# A nanobody against an ABM domain-containing protein

This site on an ABM domain-containing protein poses a problem of mixed chemistry. Its helices and strands present nonpolar side chains, a loop offers two prolines and backbone groups, and an arginine and a lysine add positive charge. A binder has to cover the nonpolar surface without stranding polar groups away from water. The structures and outcomes here are all computational predictions, and none has been measured experimentally.

Target sequence: MIYVVATLTIKPETRAEFIAAATACIAGTRKEPGNIAYDLHESVTDPSKMVFVEQWENAEALVPHRSTEHMKTFGRVAVQCMSAPPKIEIITPEKVDVR

Starting nanobody (VHH, 124 residues): QVQLQESGGGLVQAGESLRLSCAASGGTSSINTMGWFRQAPGKEREFVASIIVAVDFGYAMDFVKGRFTISRDNSKNTLYLQMNSLKPEDTAVYYCAATGRPGATDKEEEYDYWGQGTQVTVSS

Modelled complex:
């Protein structure tokens, strides 16, 4: 089980277009085998910061995820909204303690 | 050590295309991000594009978006920059760069390995 944190820096004026494209991508991604959780979060203090927090069964599930039509469609919109390369962190947790 | 060698530079007319290559050798399995930077005469080196190897995600800056495409051939450990619709403003030495650091973005200090550069000259 892995977490992915993808931090994107977007042009604030593209927020509505970015969120609309991300919403469609979220819906498609949640149907993929091996996806446990997938959602977009906005920073409340920085209007340029958008963060995907994802949970996947394993890293192998990410391979077909990159090739889906919903990811390709989102990618085309996202690169136009972004003002810097994304920061993508793939995290293998030692322990998850749920309270 | 990772070693990077650029090729494919040259002199072209405005509107033409070039494809730059960067061959990586040495401990290449440790590379997480590869990128292209450029430096025009009398200017600071600037970020052009990067690709995150693990997820095969490329990003190019707005000033070249739609004209330049970054890609990678994993089987040959080779990074490419396809440069279309070249303008005189694109004249620069182009550098291939790489790092094993996770989360590298557009800052040159985040990149640990550098090629020697290849000259691209675009005449009007």
């Amino acid at each position: 089980m892995i977490y992915v944190v993808a931090t994107l820096t977007i042009k604030p004026e593209t927020r509505a277009e970015f969120i609309a494209a991300a919403t469609a991508c979220i819906a498609g991604t949640r149907k993929e085998p091996g996806n446990i959780a997938y959602d977009l979060h906005e920073s409340v203090t920085d209007p340029s910061k958008m963060v995907f927090v994802e949970q996947w069964e394993n890293a192998e599930a990410l391979v077909p995820h990159r090739s889906t039509e919903h990811m390709k469609t989102f990618g085309r919109v996202a690169v136009q909204c972004m003002s810097a390369p994304p920061k993508i962190e793939i995290i293998t947790p030692e322990k998850v303690d749920v309270r | 050590q990772v070693q990077l060698q650029e090729s494919g530079g040259g002199l072209v007319q405005a509107g033409e295309s070039l494809r730059l290559s960067c061959a990586a050798s040495g401990g290449t399995s440790s590379i997480n991000t590869m990128g292209w930077f450029r430096q025009a005469p009398g200017k600071e080196r600037e970020f052009v594009a990067s690709i995150i190897v693990a997820v095969d995600f490329g990003y190019a800056m707005d000033f070249v978006k739609g004209r330049f495409t970054i890609s990678r051939d994993n089987s040959k450990n080779t990074l490419y920059l396809q440069m279309n619709s070249l303008k005189p403003e694109d004249t620069a030495v182009y550098y291939c760069a790489a790092t094993g650091r996770p989360g590298a973005t557009d800052k040159e200090e985040e990149y640990d390995y550098w090629g020697q550069g290849t000259q691209v000259t675009v005449s009007s």

Numbering runs sequentially along each chain and follows no antibody scheme. Every substitution is in the binder. Each step modifies the incumbent, meaning the best design so far, and is judged against it.

## Along the target's proline loop and adjoining strand

Step 1, Tyr59Leu in CDR2, is strongly disfavored by the calculation. The binder's tyrosine lies against target Met82, Ala84 and Pro85 and hydrogen-bonds to the backbone of the first two. With leucine, the model cannot place the binder reliably. Leucine has neither a flat ring nor a hydroxyl, and this loop probably makes use of both.

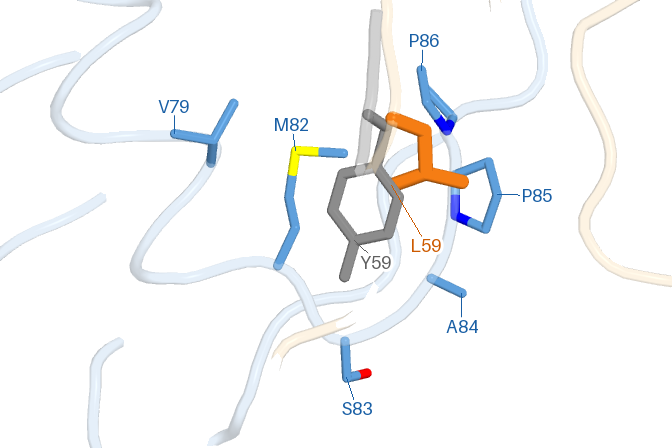
Tyr59Leu, overlaid on the earlier design's pose beside target Met82, Ala84 and Pro85, with the old side chain gray, the new one orange and target residues blue. Throughout, dashed lines are the polar contacts of just the one model drawn; only those that persist from model to model count as bonds in the text.

Step 2 combines Ile52Phe/Val55Leu/Lys107Asp, and predicted affinity falls. In the incumbent's CDR2, Ile52 rests on target Ile88, while Val55 only grazes target Arg66, Ile88 and Ile90. Lys107 in CDR3 has no consistent partner. The variant's binding mode is uncertain. Crowding near target Ile88 is plausible, but the three substitutions cannot be separated.

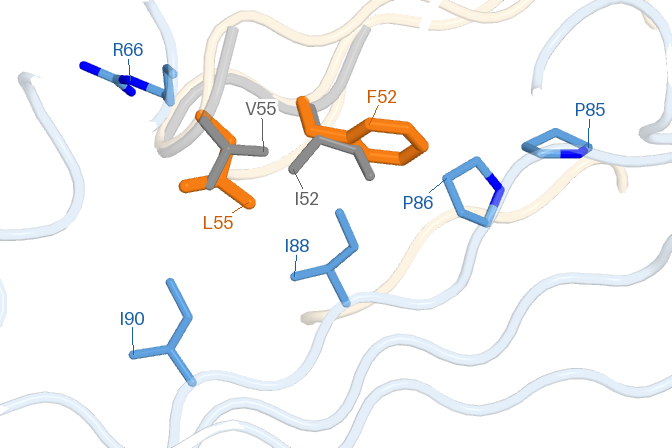
Ile52Phe and Val55Leu, overlaid on the earlier design's pose near target Arg66, Ile88 and Ile90.

For step 3, Gly103Tyr in CDR3, the predicted effect is negative. The glycine just brushes target Lys87, and the tyrosine variant has no dependable placement. The ring may lack room, or the loop may need glycine's flexibility.

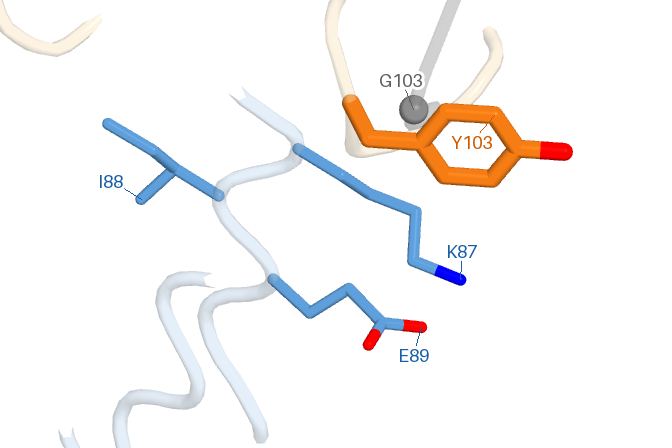
Gly103Tyr near target Lys87, Ile88 and Glu89.

## CDR2 and the nonpolar surface

Step 4, Ile52Val/Gly58Pro/Gly100Leu, is strongly favored by the calculation and becomes the incumbent. The binder's smaller Val52 keeps the contact with target Ile88. Pro58 settles against target Gly75 and Val79, where glycine made no lasting contact. Position 100 in CDR3 stays off the target with either residue.

Neighboring binder residues also adjust. The Val53 backbone gains a hydrogen bond to target Arg66, Asp56 packs against that arginine, and Phe57 reaches target Leu8. Framework Phe47 leaves target Pro85, and Tyr59 gives up its hydrogen bond to target Met82. Proline may both stiffen CDR2 and cover the helix surface, though the gain can be assigned only to the three substitutions together.

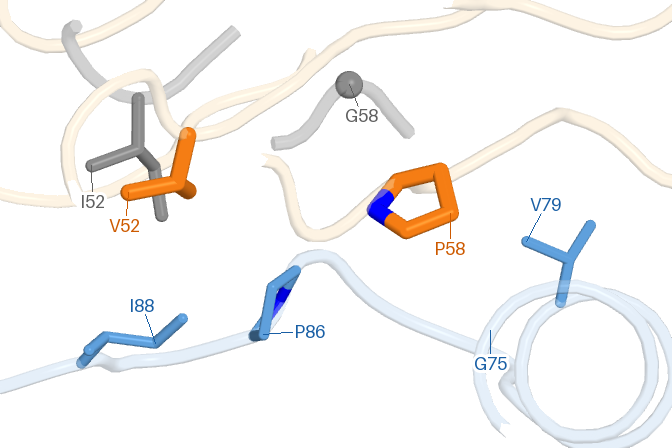
Ile52Val and Gly58Pro with target Gly75, Val79 and Ile88.

With Val52Leu/Asp56Leu/Tyr59Trp in step 5, predicted affinity falls sharply. Binder Leu52 still meets target Ile88, and Trp59 covers target Met82 through Pro86 as tyrosine did. However, Trp59 lacks the hydrogen bond to the target's Ala84 backbone, and Leu56 cannot keep aspartate's salt bridge to target Arg66. The binder's Val53 also loses its bond to that arginine. Since the packing partners remain, the lost polar interactions are a likely cause.

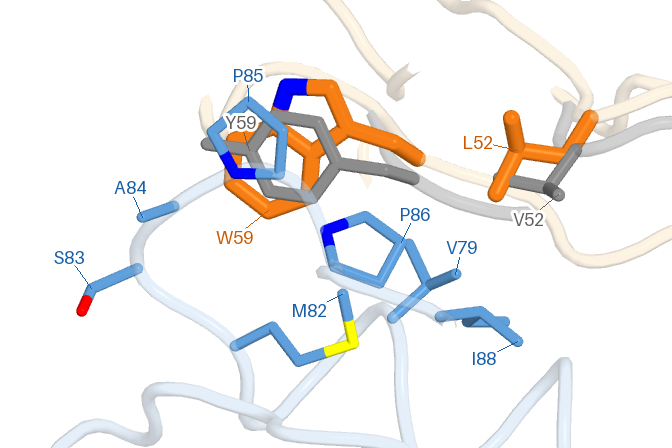
Val52Leu and Tyr59Trp beside target Met82 through Pro86 and Ile88.

Step 6, Phe57Trp, is far inferior by the score. The binder's phenylalanine sits among target Leu8, Phe74, Ala78, Met82 and Pro86, a nonpolar pocket assembled from strand, helix and loop. Tryptophan yields no trustworthy complex, which suggests that its larger ring system does not fit.

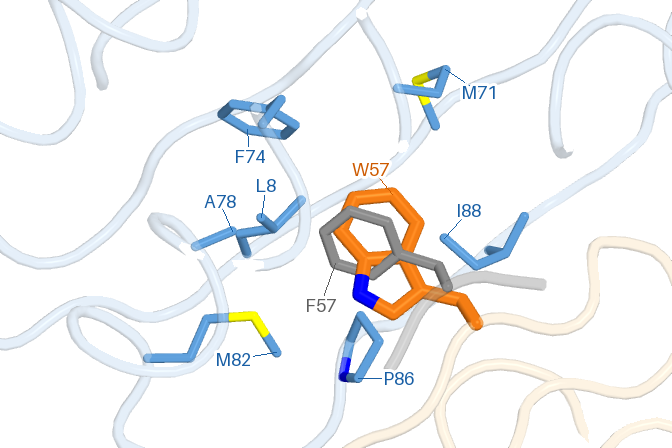
Phe57Trp among target Leu8, Phe74, Ala78, Met82 and Pro86.

## Around target Arg66

Asp56Asn, step 7, leaves predicted affinity essentially unchanged, and the incumbent keeps its aspartate. Asparagine still packs against target Arg66 but trades the salt bridge for a hydrogen bond to the arginine's backbone. A negative charge therefore seems dispensable here when another polar interaction replaces it.

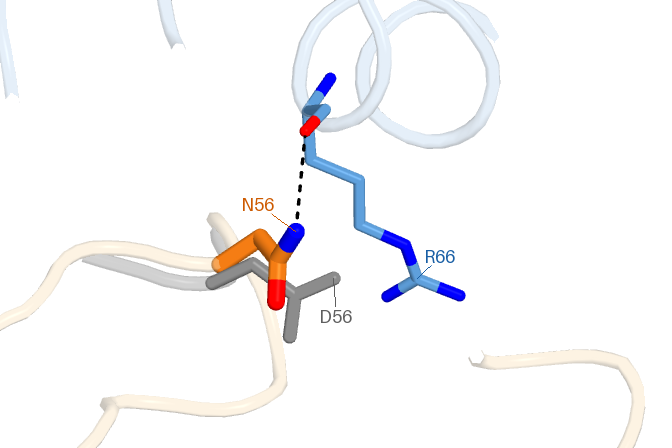
Asp56Asn next to target Arg66.

Step 8 pairs Asp56Trp/Phe57Ile, and the predicted effect is strongly negative. A bulky ring replaces the salt-bridge partner of target Arg66, while a shorter, branched side chain replaces the ring in the pocket. The model finds no convincing arrangement, and either change could be responsible.

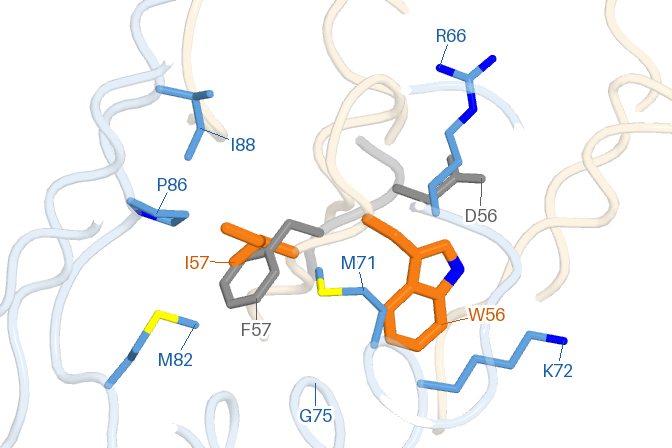
Asp56Trp and Phe57Ile near target Arg66, Met71, Met82 and Pro86.

Step 9, Asp56Phe/Phe57Ile/Ala104Lys, is also heavily disfavored by the calculation. It alters the same two CDR2 positions and puts a long, charged side chain where CDR3 Ala104 touches target Pro86. The binder's placement is again unresolved. Phe57Ile is common to this step and the previous one, but both also remove Asp56, so its share is unknown.

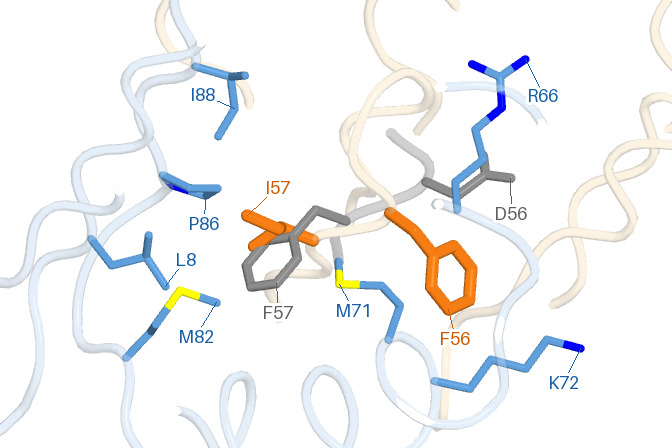
Asp56Phe and Phe57Ile near target Leu8, Arg66, Met82 and Pro86.

## CDR3 and the CDR2 turn

In step 10, Val55Pro/Ala104Glu/Thr105Pro, predicted affinity falls steeply. The incumbent's Val55 packs against target Ile88, its Ala104 meets target Pro86, and its Thr105 skims target Pro85. No reliable complex emerges for the variant. The two prolines could distort their loops, and glutamate may be poorly suited to a nonpolar contact.

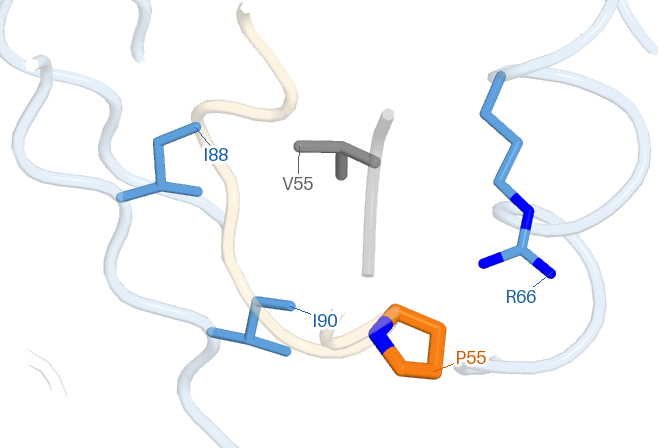
Val55Pro, overlaid on the earlier design's pose near target Arg66, Ile88 and Ile90.

Step 11, Asp106Asn in CDR3, is much inferior by the score. Aspartate packs against target Pro85, whereas asparagine makes only glancing contact, and the binder's framework Lys65 loses its packing on target Gln80. These small shifts hardly explain so large a penalty. The carboxylate may help shape CDR3, although the contacts do not show this.

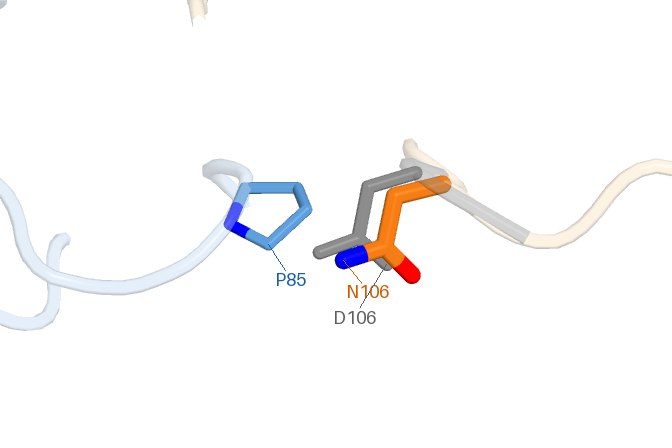
Asp106Asn beside target Pro85.

The predicted effect of step 12, Val55Gln/Asp56Gln, is markedly negative. The original pair supplies nonpolar contact with target Ile88 and the salt bridge to target Arg66, while the variant has no well-defined binding mode. Because position 56 accepts asparagine, loss of charge alone is an unlikely cause. A polar group facing Ile88, or glutamine's extra length, may matter more.

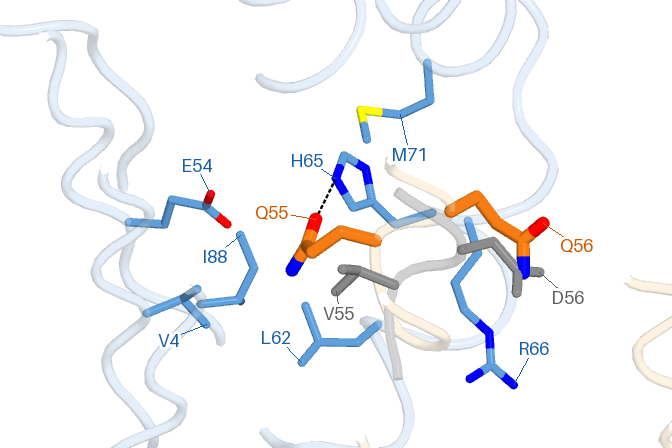
Val55Gln and Asp56Gln near target Leu62, His65, Arg66 and Ile88.

Step 13 makes Asp56Leu alone, and predicted affinity falls. Leucine packs against target Arg66, but the salt bridge disappears, as does the backbone hydrogen bond from binder Val53. Framework Arg72 no longer sits near the target arginine, yet relief from that like-charge pairing evidently does not compensate. Together with the asparagine result, this suggests that position 56 needs a hydrogen-bonding side chain.

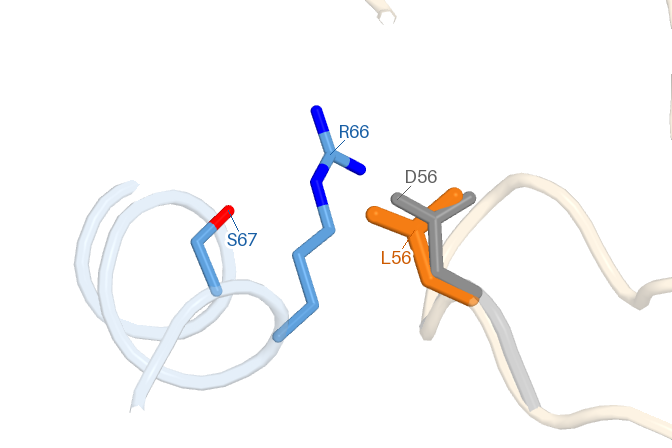
Asp56Leu beside target Arg66 and Ser67.

Step 14, Ala54Trp/Asp56Trp/Tyr59His, is strongly disfavored by the calculation. In the incumbent, the Ala54 backbone and the Asp56 side chain both engage target Arg66, and Tyr59 spans the proline loop. The variant cannot be positioned with confidence. Two tryptophans may overfill the turn, and histidine has less reach than tyrosine.

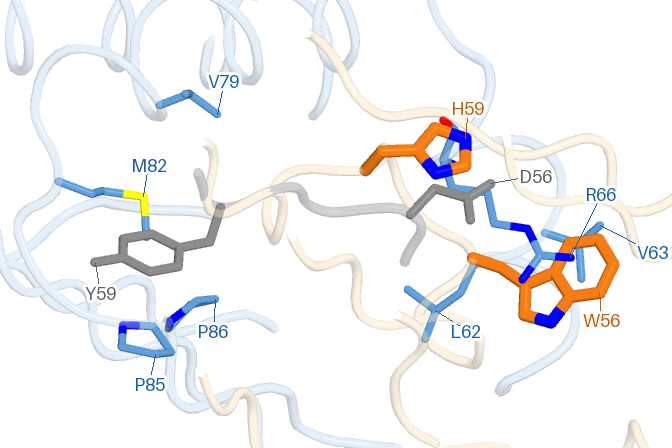
Asp56Trp and Tyr59His, overlaid on the earlier design's pose near target Arg66, Met82, Pro85 and Pro86.

## The periphery and the contact loops

Step 15, Asn32Asp/Glu110Asn, is superior by the score, and both substitutions pass into the new incumbent. Neither position 32 in CDR1 nor position 110 in CDR3 holds a stable contact with the target, before or after. The only change in contacts is that binder Ala104 leaves target Pro86, which does not account for the gain. Moving a negative charge between the loops might affect their conformation.

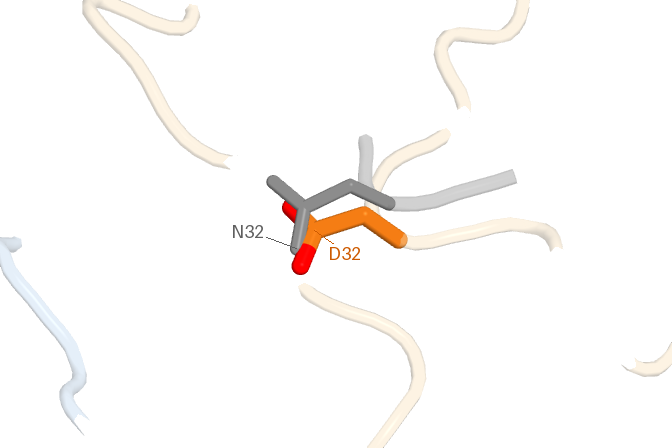
Asn32Asp, with no target residue near enough to be drawn.

With Asp106Leu in step 16, predicted affinity drops a long way. Leucine keeps the packing against target Pro85, but other contacts rearrange. The binder gains hydrogen bonds from the Ala54 backbone to target Arg66 and from Tyr59 to the target's Ser83 backbone, plus a salt bridge from Asp62 to target Lys11. It loses the contacts of Pro58 with target Gly75 and Tyr59 with target Pro86, and the hydrogen bond from Asn74 to target Arg66. Both a similarly shaped amide and a nonpolar replacement fare poorly at position 106, pointing to a role for the carboxylate itself.

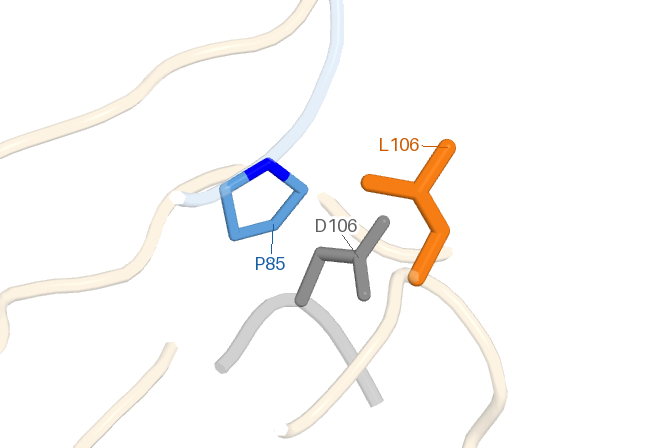
Asp106Leu beside target Pro85.

For step 17, Val55Leu, the predicted effect is positive, and the leucine is carried forward. Both side chains pack against target Ile88, so the extra carbon presumably improves an existing contact. This substitution was also part of the disfavored step 2, with other changes and in an earlier background, which shows how little a combination says about any one member.

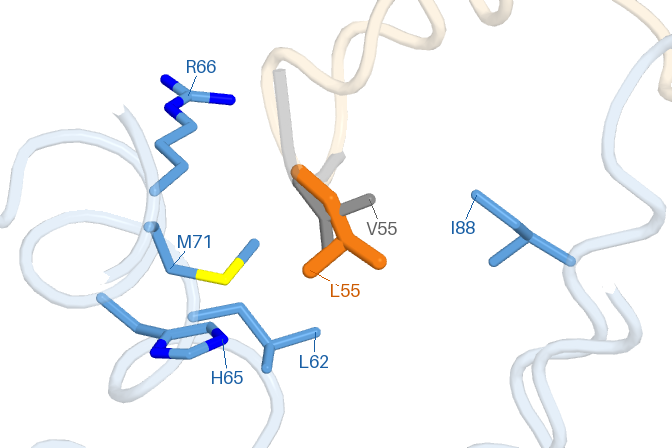
Val55Leu among target Leu62, His65, Arg66, Met71 and Ile88.

Step 18, Ala54Gly/Asp56Phe/Asp106Gly, is far inferior by the score. At this stage binder Ala54 lightly touches target Leu62, Arg66 and Ile90, Asp56 packs against target Arg66, and Asp106 rests on target Pro85. The variant's placement is uncertain. It removes two aspartates that earlier single substitutions showed to be sensitive, and the glycines may loosen both loops.

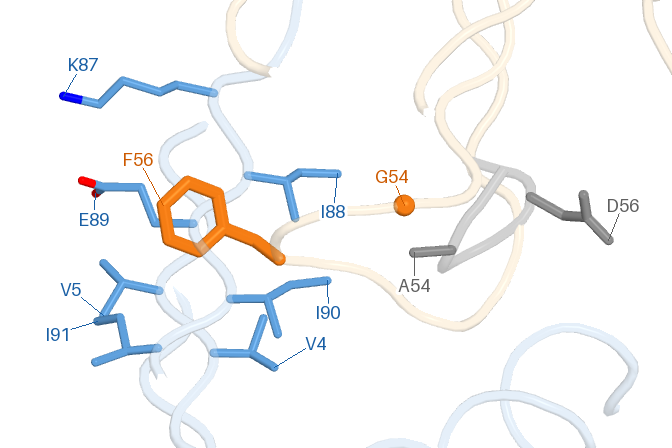
Ala54Gly and Asp56Phe, overlaid on the earlier design's pose, with target Lys87 through Ile91 drawn.

Step 19, Phe57Met, brings a large fall in predicted affinity. Methionine is nonpolar, but the model gives no credible complex once the ring leaves target Leu8, Phe74, Ala78, Met82 and Pro86. Taken with the tryptophan result, this suggests a pocket that selects for phenylalanine's size and shape.

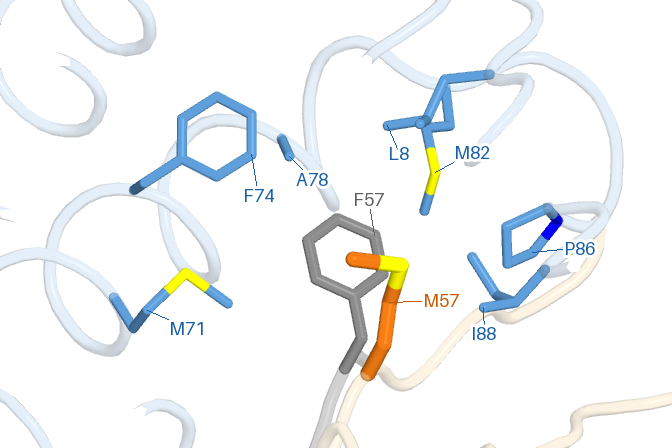
Phe57Met among target Leu8, Phe74, Ala78, Met82 and Pro86.

## The interface as a whole

The best design is the incumbent from step 17, carrying Asn32Asp/Ile52Val/Val55Leu/Gly58Pro/Gly100Leu/Glu110Asn. The calculation favors it strongly over the starting nanobody and predicts its interface with confidence.

Final sequence: QVQLQESGGGLVQAGESLRLSCAASGGTSSIDTMGWFRQAPGKEREFVASIVVALDFPYAMDFVKGRFTISRDNSKNTLYLQMNSLKPEDTAVYYCAATLRPGATDKEENYDYWGQGTQVTVSS

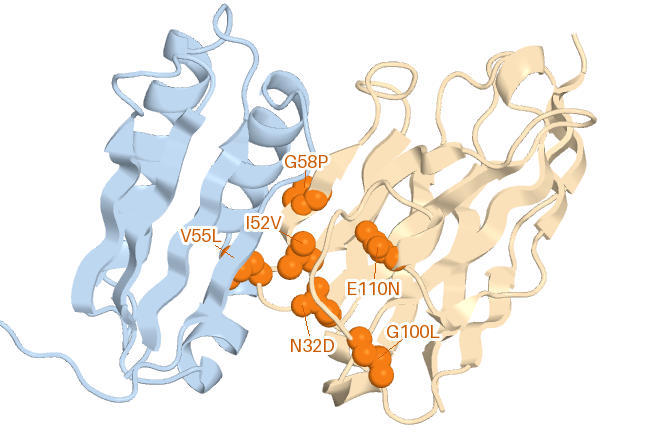
The final complex, with the target pale blue, the binder pale orange and the side chains that differ from the start as orange spheres.

The predictions favor an interface carried mainly by the binder's CDR2. Phe57 fills the nonpolar pocket, and Tyr59 lays its ring along target Met82 through Pro86. Aliphatic side chains at 52 and 55 cover target Ile88, with leucine preferred to valine at 55. Pro58 meets target Gly75 and Val79, though its benefit is seen only in combination.

At the polar edge, the predictions favor a short hydrogen-bonding residue, aspartate or asparagine, at binder position 56 beside target Arg66. The binder's Val53 backbone and framework Asn74 also bond to that arginine, while framework Lys65 bonds to the backbone of target Val79 and Met82. In CDR3, aspartate is preferred at 106, against target Pro85.

The changes to avoid, by these predictions, are replacing Phe57, Tyr59 or Asp106, putting a nonpolar residue at 56, and adding a large ring at 103. Matching the size, shape and polarity of each part of this site appears to count for more than adding hydrophobic bulk.